Sequence variants of a minibinder against ribonuclease P protein

The target was the ribonuclease P protein component from Propionibacteriales, possibly just one domain of it: MLPGPRRLKRPSDFGTTVRRGSRAATPTVVVHVGRSNLQDPPEFTRVGFVVSKKVGNAVTRNRVKRRLRHLASDLASPFVTDVVVRALPAAASEPQRLGDDLRDAWSRAFTKAASC

The starting design was a 72-residue minibinder: SVDEEYDIALYIYFSLVLIAAAIDDTLEEGGGLSGDVRRRLRRIVLIVYELLDEFEGLLAELLERRERERRQ

The predicted pose of the binder on its target:
């Protein structure tokens, strides 16, 4: 099985992950992690990214999204599931925090999801 | 029910998220777009982000209402 996440592409998978998953937040990002026992699990962990206009203009949003995609590609998922990553406005103003914040929120959300 | 309303609103919200992402990715890749189309897509994506902002407000309201009803 190949490591690294794929992209979430269906609105229903985003909604399920946010509604039924486990959440962890930092100043720059919020991470939602789906349950460890999904009934129809994907072959690989999939990640969706949400970047609102409060983050900035189109150039800024794309830069933040690209950075989060790169950072997420280096993160291990303890089990296969869906993940939603939301950028907060500080992701643009304090980009130096993104790596540590994403790792922290990712780890905490996966830990919560595993205990469900 | 409020649960059904929240699920419906979430579905629409994430549909808009995916539309915005598709437009942003298209503009970033750039190939094959005329200047007029590019300018039009930039305006369209701004409208989509305004819709997302409105939906975030609606989702917050529905979530608060859903939690209140579950406690009662």
């Amino acid at each position: 099985m190949l490591p690294g996440p794929r992209r979430l592409k269906r609105p229903s998978d985003f909604g399920t992950t946010v509604r039924r998953g486990s959440r962890a937040a930092t100043p720059t990002v919020v991470v939602h992690v789906g349950r460890s026992n999904l009934q129809d699990p994907p072959e690989f962990t999939r990640v969706g990214f949400v970047v609102s206009k409060k983050v900035g203009n189109a150039v800024t949003r794309n830069r933040v999204k690209r950075r989060l995609r790169h950072l997420a590609s280096d993160l291990a998922s303890p089990f296969v599931t869906d993940v939603v990553v939301r950028a907060l406005p500080a992701a643009a103003s304090e980009p130096q925090r993104l790596g540590d914040d994403l790792r922290d929120a990712w780890s905490r959300a996966f830990t919560k999801a595993a205990s469900c | 029910s409020v649960d059904e309303e929240y699920d419906i609103a979430l579905y629409i919200y994430f549909s808009l998220v995916l539309i915005a992402a598709a437009i942003d990715d298209t503009l970033e890749e750039g190939g094959g777009l005329s200047g007029d189309v590019r300018r039009r897509l930039r305006r369209i994506v701004l409208i989509v982000y305004e819709l997302l902002d409105e939906f975030e407000g609606l989702l917050a309201e529905l979530l608060e209402r859903r939690e209140r009803e579950r406690r009662q």

The site was rich in basic residues. One part ran from target R7 to R19 and included the nonpolar P11, F14 and V18. The other comprised a strand at target F49 and V50, then V51 to K54 and a helical stretch bearing R61, K65, R66 and R69. The binder faced this surface with two helices. All structures and effects on binding described here were computed, and none was measured. Each design was compared with the parent sequence, meaning the best one up to that point, and mutations always refer to the binder.

D7Y+R70Q came out far behind in the prediction. Binder D7 had formed a salt bridge with target R19, while binder R70 had no stable contact. The variant could not be placed reliably on the target, so its contacts are unknown. Losing the charge pair is a plausible cause, although the mutations were not tested separately.

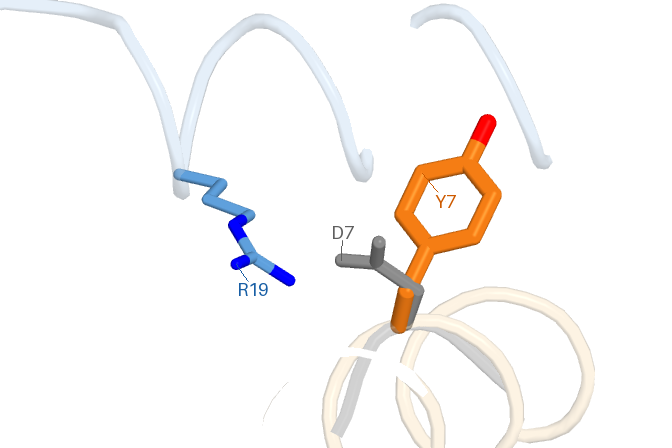
D7Y overlaid on the parent pose near target R19, with the old side chain gray, the new one orange and target residues blue. Dashes in these pictures mark polar contacts in a single prediction; a bond that most other predictions lack is treated as absent in the text.

D25N+R66Q was expected to reduce affinity sharply. Binder D25 had only grazed target R7 and K65, and binder R66 had sat near the like charge of target R19. No dependable pose emerged, and those earlier contacts do not explain so large a drop.

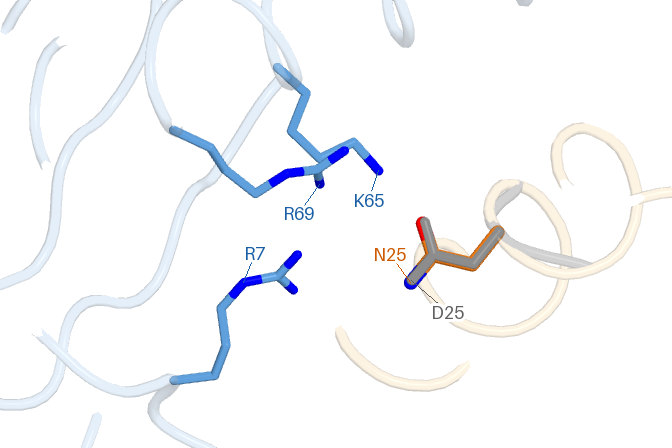
D25N overlaid on the parent pose, with target R7, K65 and R69.

With D53L+E56Y, the prediction fell far behind. In the binder's second helix, D53 had rested against target K53 and E56 had paired with target R86. The new binding geometry was uncertain, but removing acids that faced basic residues may have spoiled the charge match.

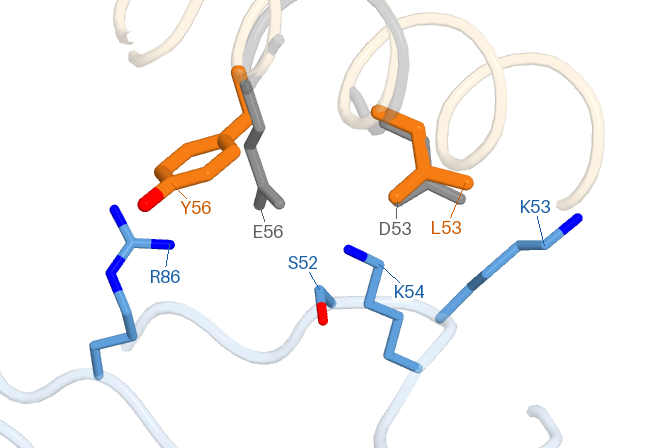
D53L+E56Y on the parent pose, beside target S52, K53, K54 and R86.

D3E+D24S was expected to reduce affinity. Binder D3 had paired with target R19, whereas E3 found no lasting partner. Binder S24 hydrogen bonded to target N62 in place of the aspartate's salt bridges to R61 and K65. Elsewhere, binder D25 gained a bridge to target R7 and binder E56 lost its bridge to R86. On balance, the lost charge pairs probably outweighed the gains.

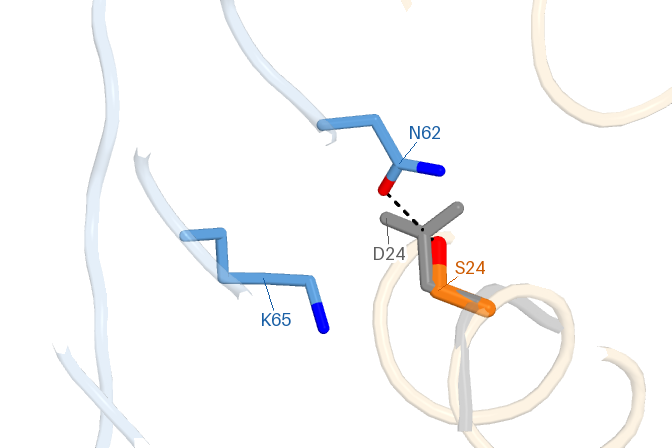
D24S near target N62 and K65, with the old binder overlaid on the new pose.

F14Y+V45Q finished far behind in the prediction. Binder F14 had nestled among target P11, F14, G15 and V18, while binder V45 only brushed target R61. The variant had no trustworthy pose. A hydroxyl could be costly in that nonpolar patch, though the glutamine may also have contributed.

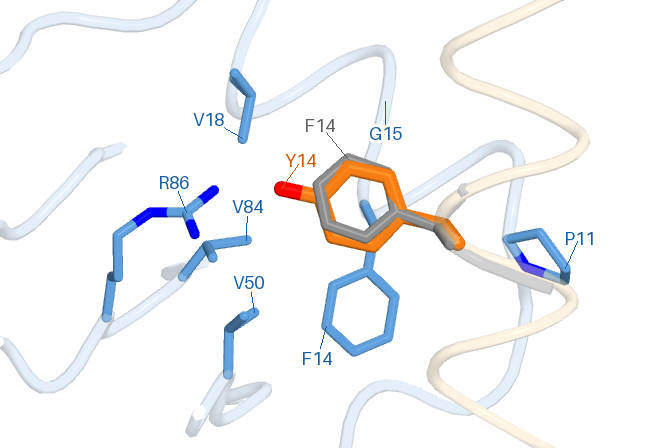
F14Y on the parent pose, among target P11, F14, G15, V18 and V50.

For D7W+D24H, a large reduction in affinity was predicted. Binder D7 had paired with target R19, and binder D24 with target R61 and K65. The replacements could not be located with confidence, but neither ring carries the negative charge that presumably suited those partners.

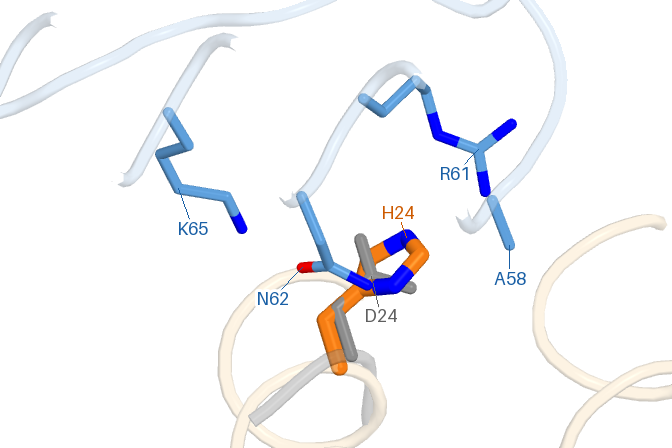
D24H on the parent pose, facing target A58, R61, N62 and K65.

Y49D came out behind in the prediction. The tyrosine had lain against target S52, K53 and R61 and hydrogen bonded to R61. The aspartate still touched K53 and formed a salt bridge with R61, but binder D24 and E56 lost their bridges to target R61 and R86, respectively. Even with binder D25 newly paired to target R7 and R69, charge apparently could not replace the ring's broad contact.

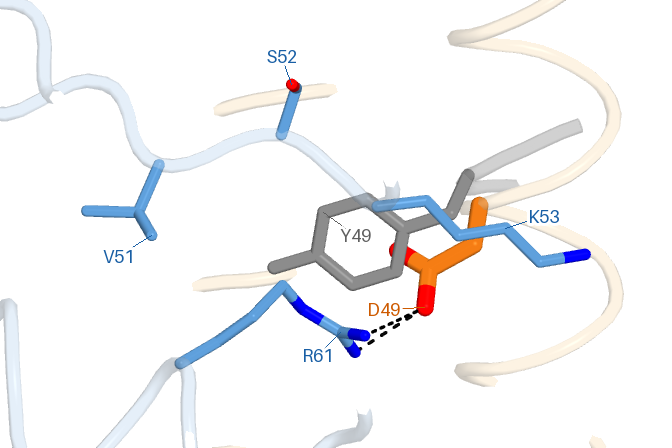
Y49D with target V51, S52, K53 and R61.

D24T+D25W was expected to reduce affinity greatly. It removed the acid that bridged target R61 and K65 and put a bulky ring where binder D25 had skimmed target R7 and K65. No reliable complex was obtained, so lost charge and added bulk both remain possible causes.

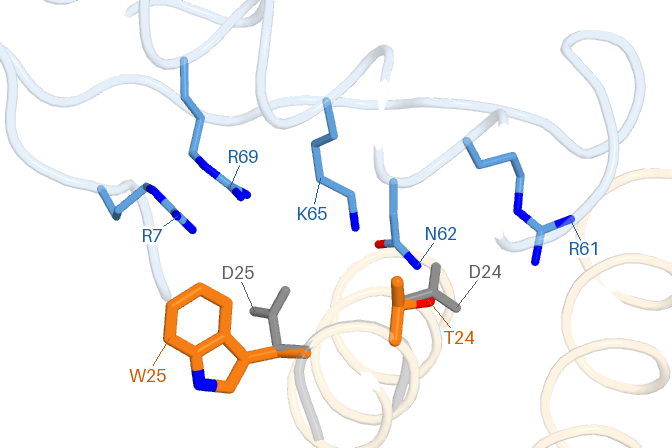
D24T+D25W on the parent pose, near target R7, R61, K65 and R69.

The prediction put Y13E+L18V far behind. Binder Y13 had hydrogen bonded to target R86, and binder L18 had fitted against target R10, P11 and F14. The variant's placement was unresolved. Valine is shorter than leucine and less favorable in a helix, which may have mattered, but its effect cannot be separated from the loss of the tyrosine.

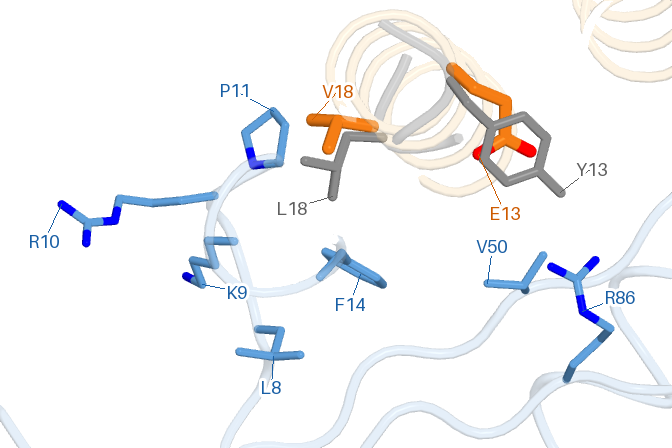
Y13E+L18V on the parent pose, with target R10, P11, F14, V50 and R86.

L10Y on its own was expected to reduce affinity steeply. The leucine had sat against target G15 and R19. A glycine lets a neighboring helix approach closely, so there may have been too little room for tyrosine, although no convincing pose was available to confirm it.

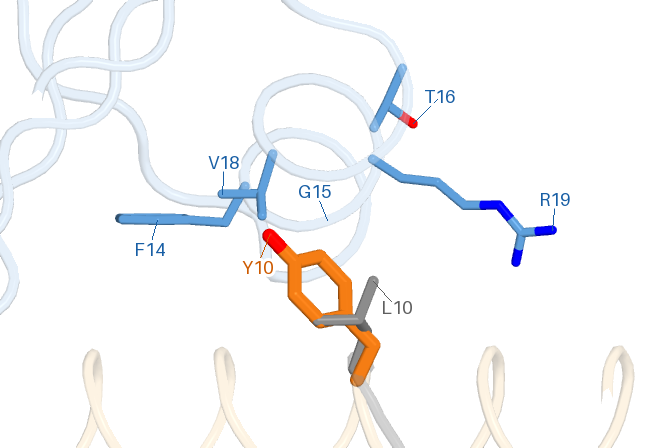
L10Y on the parent pose, beside target F14, G15, V18 and R19.

L46E came out ahead in the prediction. The leucine had made no consistent target contact, whereas the glutamate formed a salt bridge with target R61. Binder Y49 also gained contact with target V51. The benefit likely came from adding a charge pair at a previously idle position. L46E was carried into the parent sequence.

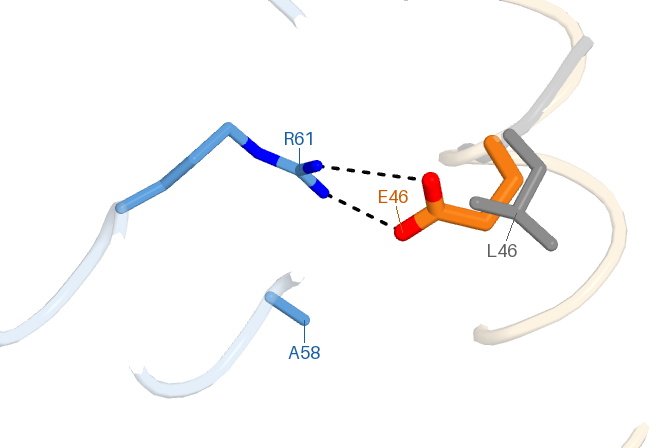
L46E with target A58 and R61.

V17R+R66Y landed far behind the new parent sequence in the prediction. Binder V17 had leaned on target V50, and binder R66 had been close to target R19. The variant could not be docked with confidence. A long, positive side chain at a nonpolar contact on a basic target may have outweighed any relief of repulsion at position 66.

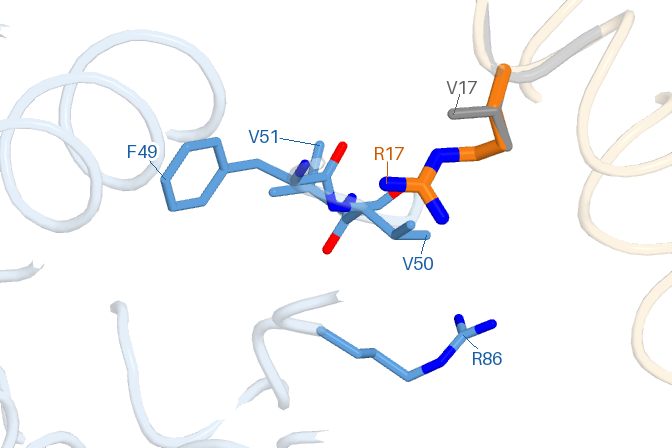
V17R on the parent pose, near target F49, V50, V51 and R86.

Lower affinity was expected for E46D+Y49Q. Binder D46 lost the glutamate's bridge to target R61, suggesting that the shorter acid lacked the reach. Binder Q49 kept the tyrosine's contacts with target S52 and R61, gave up V51, and touched K53, hydrogen bonding to its backbone. Either mutation could account for the decline.

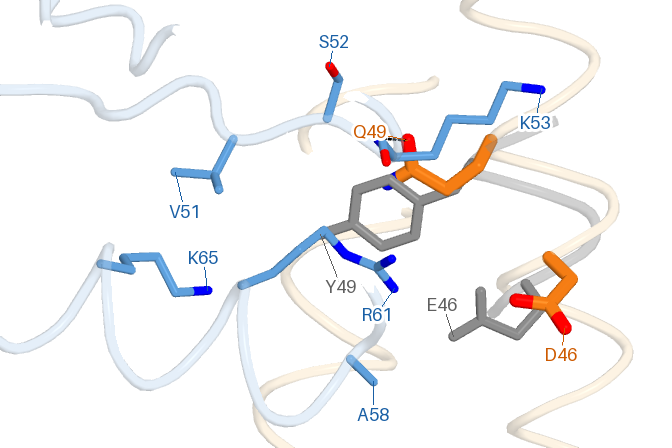
E46D+Y49Q with target V51, S52, K53 and R61.

A21D+E50D was expected to enhance affinity. Binder A21 had scarcely reached target K65, while D21 formed salt bridges with target R7 and K65. Binder D50 retained the glutamate's bridge to target K53, which binder E46 now also engaged. Binder D3 lost its bridge to target R19, but binder R66 no longer sat near that like charge. The new pairing at position 21 is a plausible explanation, though it was not isolated. Both mutations joined L46E in the parent sequence.

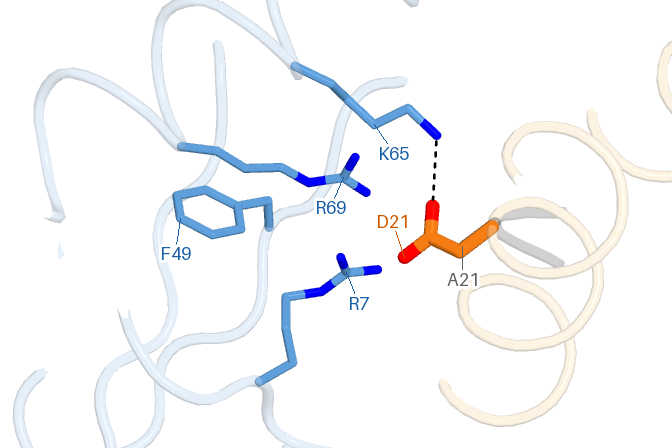
A21D with target R7, F49, K65 and R69.

Y6F came out about level in the prediction. Both rings rested against target R19, so the hydroxyl seemed to contribute little. The parent sequence kept Y6.

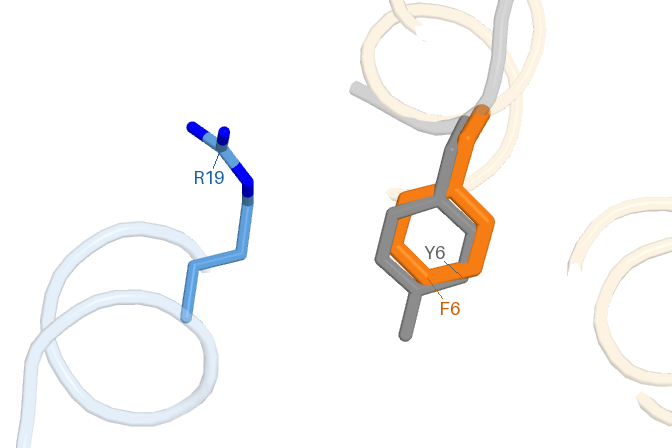
Y6F beside target R19.

The prediction placed L52M+R66M ahead. Neither original residue had a persistent target contact in the parent sequence, and the methionines made only glancing ones, M52 with target V51 and S52, and M66 with target R19. Elsewhere, binder D3 regained its bridge to target R19, binder F14 reached target V50, and binder D53 paired with target K54, while binder E46 and Y49 let go of target K53. The gain may reflect a small resettling of the interface, and neither methionine can be credited alone. Both were carried forward.

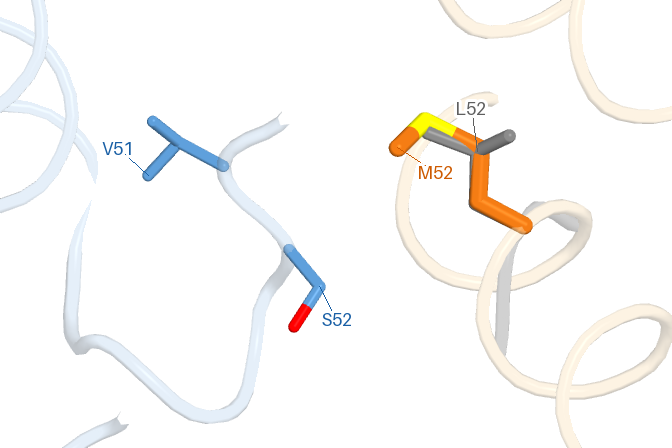
L52M with target V51 and S52.

D21Y+D50Y was expected to reduce affinity. The aspartates had formed salt bridges with target K65 and K53, respectively. Binder Y21 lay against target F49 and K65 and hydrogen bonded to the backbone of target F49 and V51, while binder Y50 hardly met target K53. Binder F14 and V17 also lost contact with target V50. The new hydrogen bonds apparently did not repay the lost charge pairs and packing.

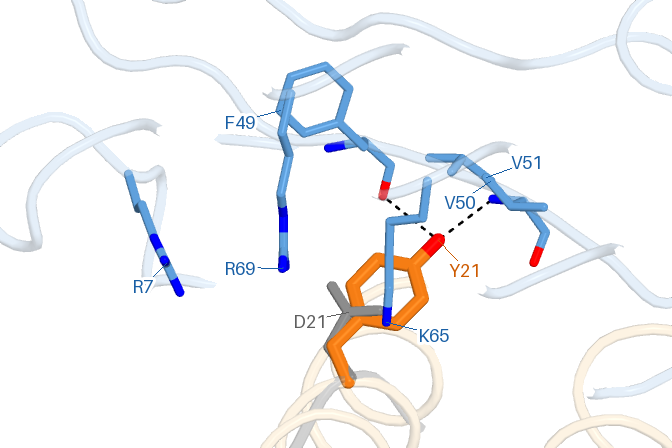
D21Y with target R7, F49, V50, V51 and K65.

The best design overall carried A21D+L46E+E50D+L52M+R66M and came out far ahead of the start in the prediction, with a confidently modelled interface. Its sequence was: SVDEEYDIALYIYFSLVLIADAIDDTLEEGGGLSGDVRRRLRRIVEIVYDLMDEFEGLLAELLERMERERRQ

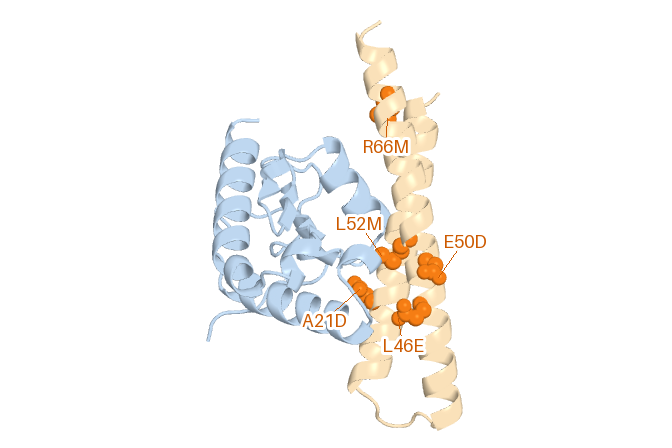
The whole final complex, with the target pale blue, the binder pale orange and side chains that differ from the start as orange spheres.

Taken together, the predictions favored a closely fitted nonpolar face on the binder's first helix. Binder L10, Y11, F14 and L18 covered the target surface around P11 to R19, while binder Y13, F14 and V17 met target V50. Leucine was strongly preferred to tyrosine at position 10, whereas position 6 accepted either tyrosine or phenylalanine. On the second helix, the predictions favored tyrosine over aspartate at position 49, against target S52 and R61.

Around that face, they favored acids within reach of the target's basic side chains. In the final model, binder D3 and D7 paired with target R19, D21 and D24 with target K65, D25 with target R7 and R69, and E28 with target R66. Binder E46 paired with target R61, D50 with target K53, and D53 and E56 with target K54. The predictions argued against trading these acids for neutral or bulky residues, shortening E46, or putting charge into the nonpolar face, with the caution that most of that evidence came from paired mutations.